The target is a DUF6894 domain-containing protein from Methylobacterium: MPAYRFTVTIDDHAPHEPVFRHLRDADQAFDEAGRLAREIWAASGDQRLMRAVVVVTDAEGEIVLEFPFTEAITGP

The starting binder is a nanobody, numbered sequentially along its chain: QLQLVESGGGLVQAGGSMRLSCAASGTVSRYIMGWHRQAPGKQRELVAKIVLIVTDYDDSVKGRFTISRDNTKNTVYLQMNSLKVEDTAVYYCAAARISEREFAYWGQGTQVTVSS

In silico complex, binder last:
């Protein structure tokens, strides 16, 4: 299964260690990015997360998704 | 199957503004959403696309057109400002799965006519 790297960024800084997953495709990476953002939000009271984005890159380093925390928190 | 219905087209004077709407039968946030247009005798061309917060535009419309979406209404918009006669076309809303490179779901189109 393809490898994906999930990096939480705030204002072009990445204060957290990247998370790596092997997932079927970019559609699963979309779901995982949302889940990761919600998990981090639930575990932290850091208001800067309202500006945070989960940047998802594939094994070749290409950005496949940019998932804002606000999308994860306010979405269904 | 995601169903898409465009609205908001019509006749507008050059220099004017118009907003197109695309109502989706389901959640749009997980798709690449795009607006395409086709002028008479020309090939259909991508005008704008959006996935999450990332937008991309054809050079001919940059600074004049804005794509946006409202997840609570499952709706995508194309705000068109400073319209030119060459913007006259049928405008189509389209969607692609993020894992796919081609738009697979299409609306019926809405006519936009810009008069001089």
């Amino acid at each position: 299964m393809p490898a994906y790297r999930f990096t939480v960024t705030i204002d072009d800084h990445a204060p957290h260690e990247p998370v790596f997953r092997h997932l079927r495709d970019a559609d699963q990476a979309f779901d995982e990015a949302g889940r990761l953002a919600r998990e981090i939000w639930a575990a932290s009271g850091d208001q800067r997360l309202m500006r945070a984005v989960v940047v998802v890159t594939d094994a070749e380093g290409e950005i496949v998704l940019e998932f804002p925390f606000t999308e994860a928190i306010t979405g269904p | 199957q995601l169903q898409l219905v465009e609205s908001g087209g019509g006749l507008v004077q050059a220099g004017g503004s118009m907003r197109l709407s695309c109502a989706a039968s389901g959640t749009v946030s997980r798709y690449i959403m795009g607006w395409h247009r086709q002028a008479p005798g020309k090939q259909r061309e991508l005008v704008a696309k959006i996935v999450l917060i990332v937008t991309d535009y054809d050079d001919s419309v940059k600074g004049r057109f804005t794509i946006s979406r409202d997840n609570t209404k499952n709706t995508v918009y194309l705000q068109m400002n400073s319209l030119k006669v060459e913007d006259t076309a049928v405008y189509y809303c389209a969607a692609a799965r993020i894992s796919e490179r081609e738009f697979a779901y299409w609306g019926q189109g809405t006519q936009v006519t810009v008069s001089s």

The site combines target helices bearing Phe30, Asp27, Asp31 and Glu71 with a strand running from Val64 to Pro68, so it is partly hydrophobic and partly acidic. All three of the binder's CDR loops reach it, and the framework residues Arg69 and Asn71 contact target Glu71. All structures and outcomes here come from computation, not experiment. Changes are always in the binder, and the residues they contact are the target's.

Q: The first mutant changes leucine 52 to arginine and arginine 97 to glycine. In CDR2, Leu52 rests against target Phe30, Phe67 and Glu71; in CDR3, Arg97 forms a salt bridge with Asp27. Is predicted binding tightened or loosened?

A: Loosened, by the look of it, and no reliable pose emerges. Placing a charge among aromatic rings may be costly, as may giving up the salt bridge.

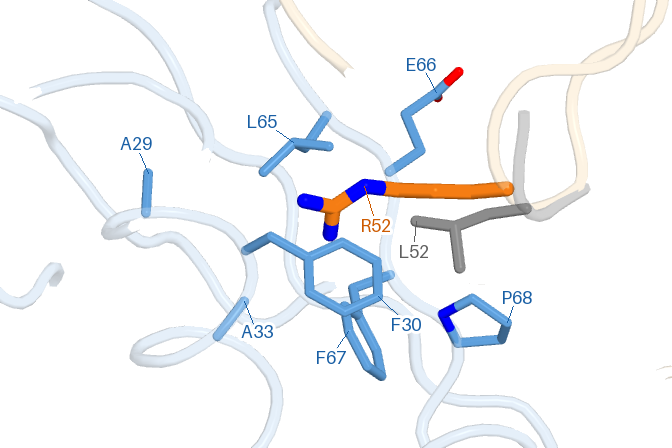
Leucine 52 (gray) to arginine (orange), overlaid on the earlier pose, near target Phe30 and Phe67 (blue). These views use one predicted model apiece and draw its polar contacts as dashes; the description keeps to bonds found in a majority of the models.

Q: Take isoleucine 32 to valine and valine 54 to threonine. Ile32 in CDR1 has no lasting target contact, while Val54 in CDR2 lies against Glu66. Should this count as a gain-of-binding mutant?

A: Yes, the predicted gain is large, and both changes enter the running best. Thr54 hydrogen-bonds to Glu66, binder Ile53 gains contact with target Val53, and Val32 stays uninvolved. Threonine keeps valine's shape while offering the carboxylate a hydroxyl, a plausible explanation, though neither change is tested alone.

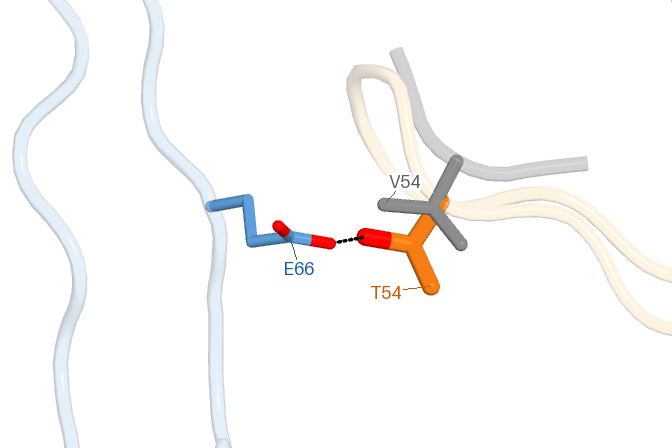
Valine 54 to threonine, beside target Glu66.

Q: Ile53 touches target Val53, Glu66 and Pro68, while Ser99 in CDR3 touches Asp25 and hydrogen-bonds to Asp27. Tighter or looser binding after isoleucine 53 to glutamate and serine 99 to methionine?

A: Much looser, the prediction says, with no dependable pose. Glutamate may be repelled by Glu66, and methionine lacks serine's hydroxyl.

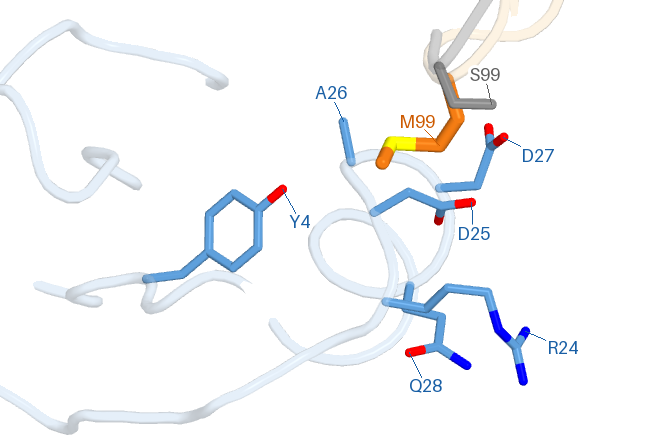
Serine 99 to methionine, overlaid on the earlier pose, near target Asp25 and Asp27.

Q: Ile98 in CDR3 sits against target Ala26, Phe30 and Leu65, and its backbone hydrogen-bonds to Asp27, also Ser99's partner. Good or bad for binding: isoleucine 98 to methionine with serine 99 to asparagine?

A: Very bad, as modelled. Met98 keeps the hydrophobic contacts without the backbone bond, and Asn99 bonds to Asp25 instead. Losing the hold on Asp27 is a likely cause.

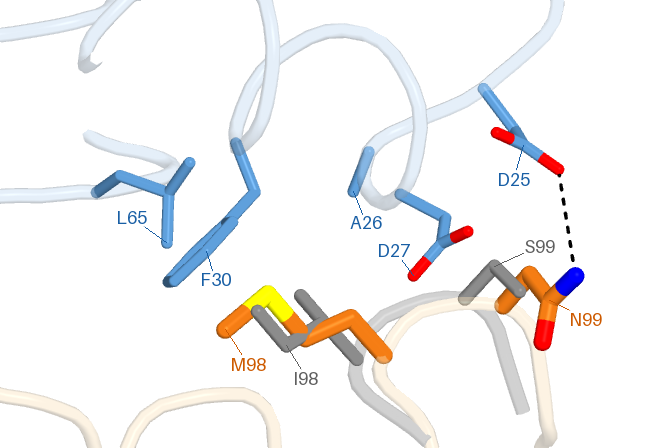
Isoleucine 98 to methionine and serine 99 to asparagine, with target Asp25, Asp27 and Phe30.

Q: Ser29 in CDR1 grazes target Phe30 and Glu71, both also contacted by Leu52. Following serine 29 to aspartate and leucine 52 to phenylalanine, how does the mutant compare with the running best?

A: It is predicted to bind far worse and cannot be placed with confidence. Aspartate may repel Glu71, and the ring may crowd leucine's space.

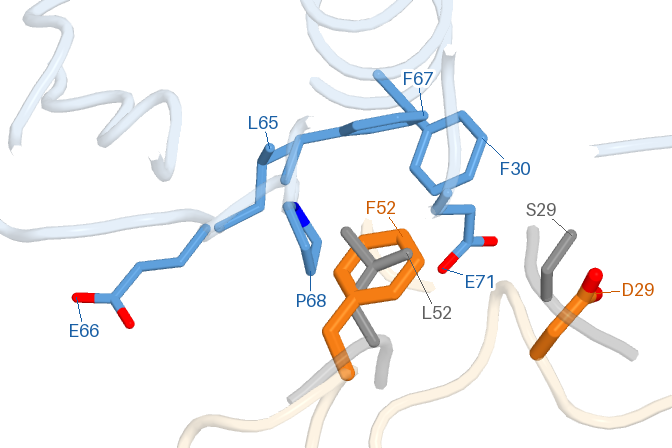
Serine 29 to aspartate and leucine 52 to phenylalanine, with target Phe30, Phe67 and Glu71.

Q: Leu52 meets target Phe30, Phe67 and Glu71, and Ile53 covers Val53, Glu66 and Pro68. Do leucine 52 to valine and isoleucine 53 to arginine make a better or a worse binder?

A: A much worse one, by prediction. Val52 reaches only the phenylalanines. Arg53 keeps Pro68 and pairs with Glu71, which loses its salt bridge to binder Arg69. The mutant seems to trade one bridge for another while shedding packing.

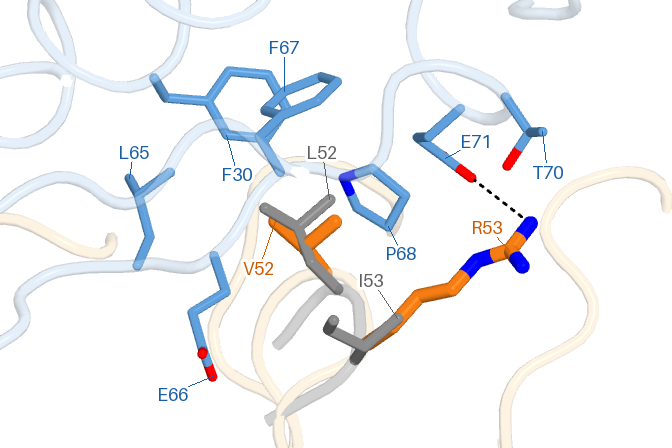
Leucine 52 to valine and isoleucine 53 to arginine, with target Phe30, Pro68 and Glu71.

Q: Leu52 lies on the target's Phe30 and Phe67, and Ser99 bonds to Asp27. With leucine 52 to arginine and serine 99 to lysine, is modelled binding tightened or loosened?

A: Greatly loosened, it appears, and the pose is uncertain. Even at an acidic site, long positive side chains may not replace a hydrophobic fit and a short hydrogen bond.

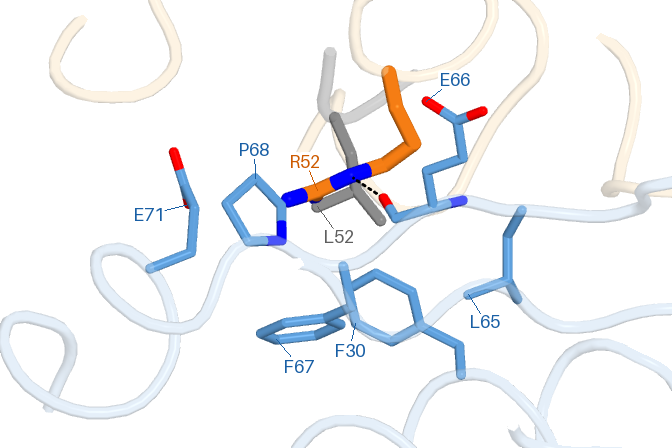
Leucine 52 to arginine, near target Phe30, Phe67 and Glu71.

Q: Thr54 hydrogen-bonds to target Glu66, and Arg97 now only brushes Asp27. Is threonine 54 to tyrosine with arginine 97 to asparagine a gain-of-binding mutant?

A: No, it loses a great deal of predicted binding and has no trustworthy pose. Tyrosine may hold its hydroxyl too far out for Glu66, while asparagine removes a positive charge near Asp27.

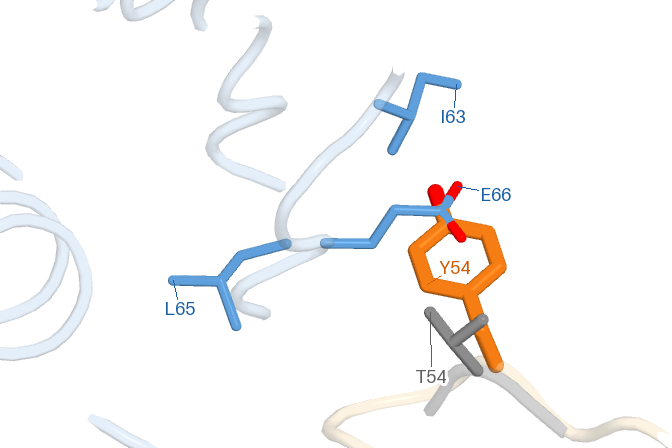
Threonine 54 to tyrosine, overlaid on the earlier pose, near target Ile63, Leu65 and Glu66.

Q: Ile53 contacts target Val53, Glu66 and Pro68; Ile98 contacts Ala26, Phe30 and Leu65. Tighter or looser after isoleucine 53 to arginine and isoleucine 98 to phenylalanine?

A: Far looser, as computed. Arg53 retains only Pro68, Phe98 loses Leu65, and binder Thr54 no longer bonds to Glu66. Together these suggest a poorer fit along the target strand.

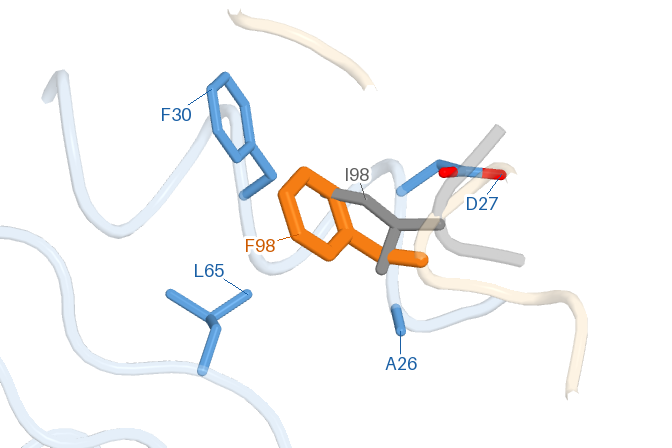
Isoleucine 98 to phenylalanine, with target Ala26, Phe30 and Leu65.

Q: Binder Arg30, in CDR1, leans on target Phe30 and forms a salt bridge with Asp31, while Ile53 rests on the strands. Good or bad for binding: arginine 30 to tyrosine and isoleucine 53 to arginine?

A: Very bad in the prediction, which settles on no clear pose. Tyrosine cannot supply the salt bridge, and that may compound the loss of isoleucine's packing.

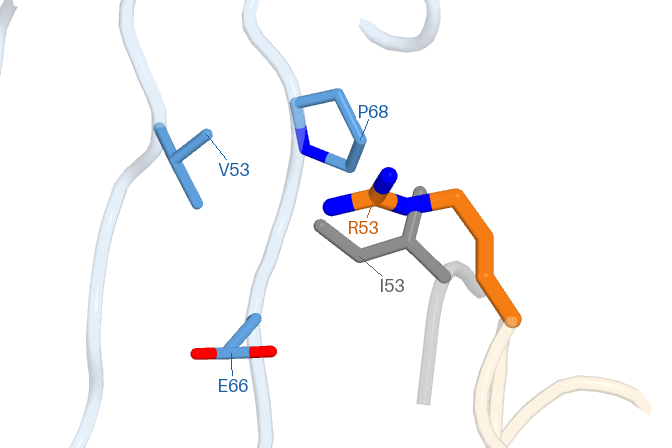
Isoleucine 53 to arginine, near target Val53, Glu66 and Pro68.

Q: Ser29 skims target Phe30 and Glu71, and Ser99 bonds to Asp27. After serine 29 to threonine and serine 99 to asparagine, how does binding compare with the running best?

A: It is expected to be far worse. Thr29 settles against Phe30, Asn99 bonds to Asp25, and target Asp27 gains a salt bridge from binder Arg30 and packing from Ile98. However, Asp27 loses its hydrogen bonds to binder positions 98 and 99, and Glu71 its bridge to binder Arg69. These losses apparently outweigh the gains.

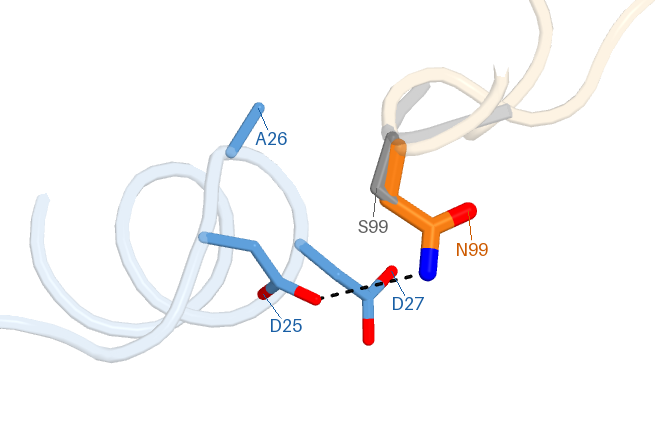
Serine 99 to asparagine, with target Asp25, Ala26 and Asp27.

Q: Ile53 spans target Val53, Glu66 and Pro68, and Ile98 lies on Ala26, Phe30 and Leu65. Would you judge the binder better or worse with isoleucine 53 to arginine and isoleucine 98 to tyrosine?

A: Much worse, going by the prediction. Tyr98 preserves the old contacts and binder Ser99 adds a backbone bond to Asp27, but Arg53 hardly reaches Val53 and Pro68. That points toward position 53 without clearing the tyrosine.

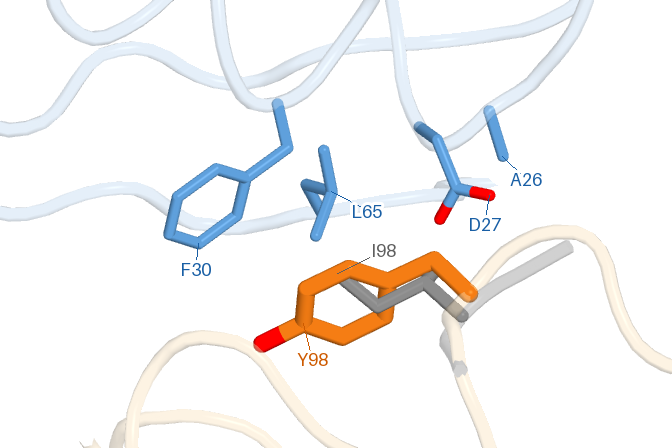
Isoleucine 98 to tyrosine, with target Ala26, Phe30 and Leu65.

Q: Val51 in CDR2 just grazes target Leu65, and Thr54 bonds to Glu66. With valine 51 to leucine and threonine 54 to arginine, is predicted binding tightened or loosened?

A: Tightened, by the look of it, and both changes join the running best. Leu51 rests against Leu65. Arg54 lies along Glu66, forms a salt bridge with it and hydrogen-bonds to the backbone of Ile63. Binder Ser99 also gains a backbone bond to Asp27. Longer reach probably helps at both positions, though their shares cannot be separated.

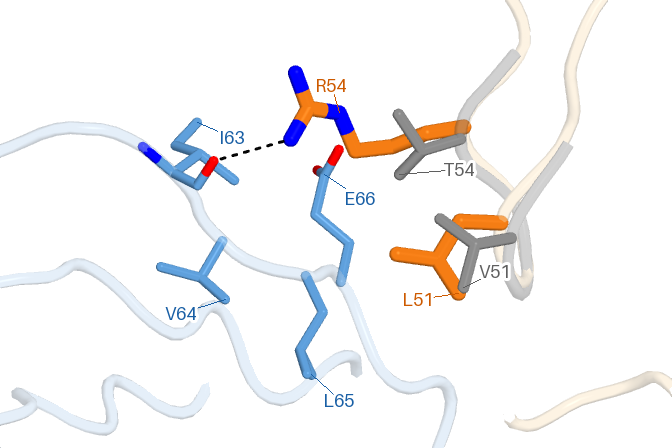
Valine 51 to leucine and threonine 54 to arginine, with target Ile63, Leu65 and Glu66.

Q: Ile98 now touches target Ala26 and Phe30, and both its backbone and Ser99 bond to Asp27. Does isoleucine 98 to methionine with serine 99 to phenylalanine gain binding?

A: No, the computed loss is large, with no reliable pose. Phenylalanine would put a bulky nonpolar ring beside two target aspartates, and flexible methionine may fit less snugly than isoleucine.

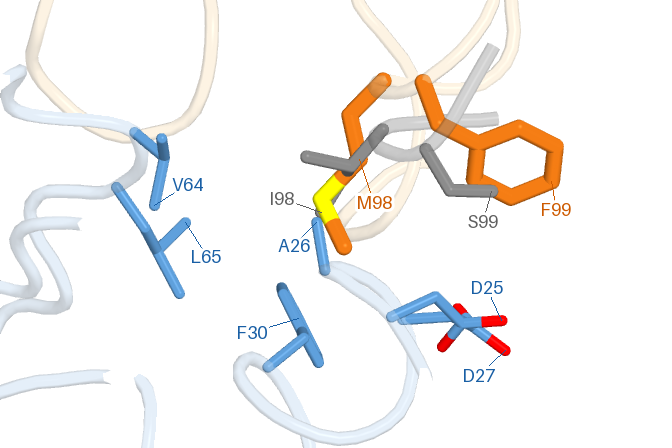
Isoleucine 98 to methionine and serine 99 to phenylalanine, near target Asp25, Asp27 and Phe30.

Q: Ile53 covers target Val53, Glu66 and Pro68, while Ser99 contacts Asp25 and Asp27. Tighter or looser after isoleucine 53 to phenylalanine and serine 99 to arginine?

A: Much looser, as modelled. Phe53 keeps the same partners, but Arg99 finds no lasting contact. Hydrogen bonds from binder Ser29 to Glu71 and from Arg54 to Ile63 also disappear. Arginine may be too large for serine's place, shifting the binder.

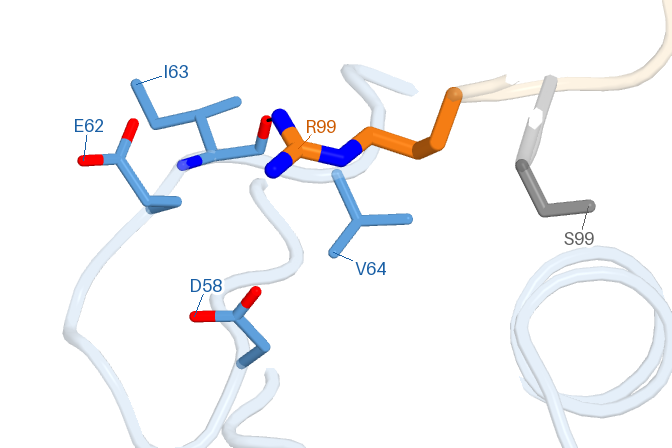
Serine 99 to arginine, with the old binder overlaid on the new pose, near target Asp58, Glu62 and Ile63.

Q: Ser29 hydrogen-bonds to target Glu71, and Leu51 touches Leu65. Good or bad for binding: serine 29 to tyrosine and leucine 51 to glutamate?

A: Very bad, by prediction, and the binder's placement is unclear. Tyrosine probably cannot reproduce serine's close bond, and glutamate brings negative charge to a hydrophobic contact.

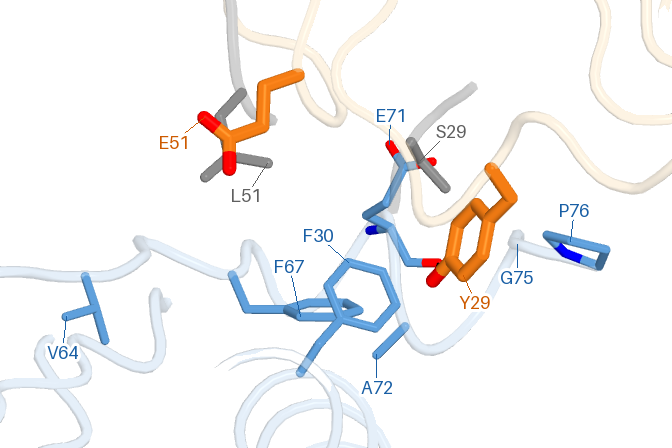
Serine 29 to tyrosine and leucine 51 to glutamate, with target Phe30, Val64 and Glu71.

Q: Leu52 nestles against target Phe30, Phe67 and Glu71, while Arg97 lightly contacts Asp27. Following leucine 52 to tyrosine and arginine 97 to histidine, how does the mutant compare with the running best?

A: Its predicted binding is far worse. No dependable pose shows why, but tyrosine may be too bulky, and mostly neutral histidine would attract Asp27 less.

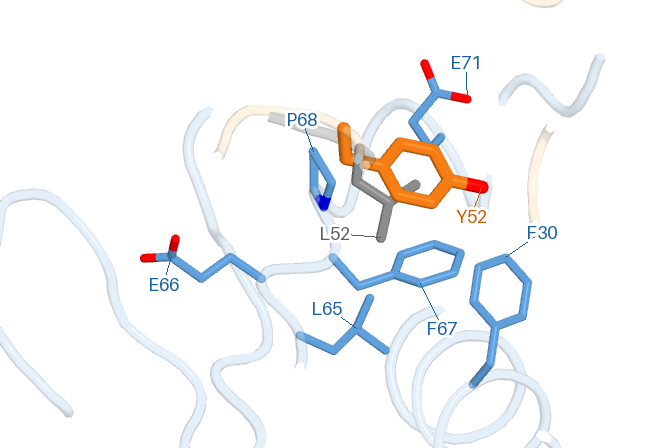
Leucine 52 to tyrosine, near target Phe30, Phe67 and Glu71.

Q: Leu52 reaches target Phe30, Phe67 and Glu71, and Ile53 lies on the strands. Could you assess whether leucine 52 to asparagine with isoleucine 53 to methionine gives a better or a worse binder?

A: A far worse one, as computed. Met53 keeps its partners. Asn52 touches Glu66, Phe67 and Pro68 and bonds to Glu71, but leaves Phe30, while binder Ser29 and Asn71 lose their bonds to Glu71. A polar residue here may both sacrifice packing and compete with its neighbours.

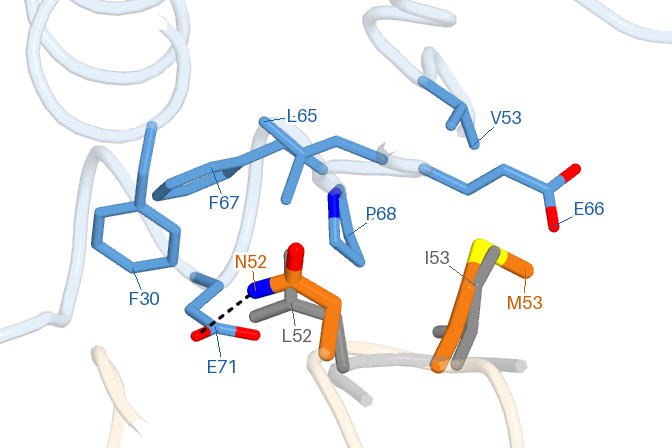
Leucine 52 to asparagine and isoleucine 53 to methionine, with target Phe30, Pro68 and Glu71.

Q: Leu52 contacts target Phe30, Phe67 and Glu71, and Arg54 holds Glu66 and the Ile63 backbone. With leucine 52 to asparagine and arginine 54 to lysine, is predicted binding tightened or loosened?

A: Greatly loosened, it seems. Asn52 touches Glu66 and bonds to Glu71 but leaves both rings, and binder Ser29 loses its bond to Glu71. Lys54 merely brushes Glu66, hinting that charge alone cannot replace arginine, although Asn52 may be what displaces it.

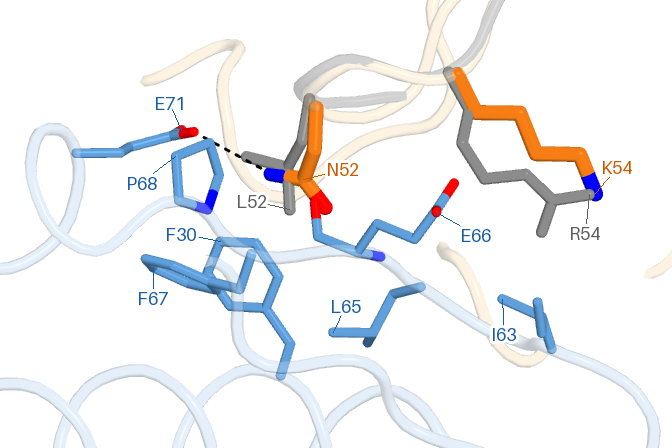
Leucine 52 to asparagine and arginine 54 to lysine, with target Phe30, Glu66 and Glu71.

The best design overall carries isoleucine 32 to valine, valine 51 to leucine and valine 54 to arginine, the last by way of threonine: QLQLVESGGGLVQAGGSMRLSCAASGTVSRYVMGWHRQAPGKQRELVAKILLIRTDYDDSVKGRFTISRDNTKNTVYLQMNSLKVEDTAVYYCAAARISEREFAYWGQGTQVTVSS

It is predicted to bind far better than the start, with moderate confidence in the modelled interface.

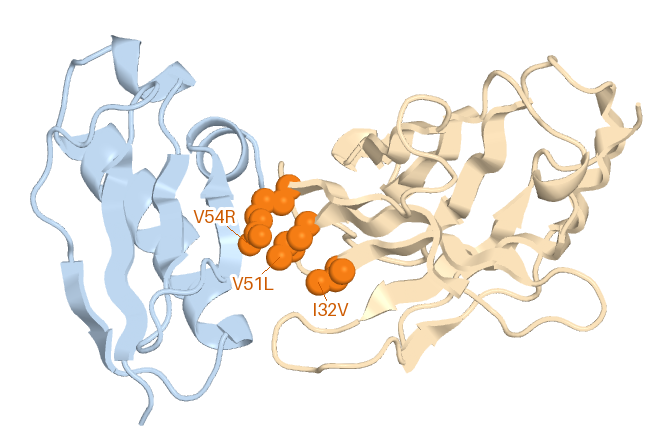
The final complex, with the target pale blue, the binder pale orange and the side chains that differ from the start as orange spheres.

Since every mutant pairs two changes, preferences at single positions remain inferences. The predictions favor an aliphatic core on the binder: Leu51 on target Leu65, Leu52 on Phe30 and Phe67, Ile53 on Val53 and Pro68, and Ile98 on Ala26 and Phe30. Around it they favor well-placed partners for the target's acids: Arg54 for Glu66, Arg30 for Asp31, the small Ser99 for Asp27, and Ser29, Arg69 and Asn71 for Glu71.

They disfavor mutants that put charges or aromatic rings into that core, shorten Leu52 or make it polar, enlarge Ser29 or Ser99, or replace Arg97, light as its contact is. Added positive charge appears useful where it reaches a target acid without displacing packing or an existing hydrogen bond.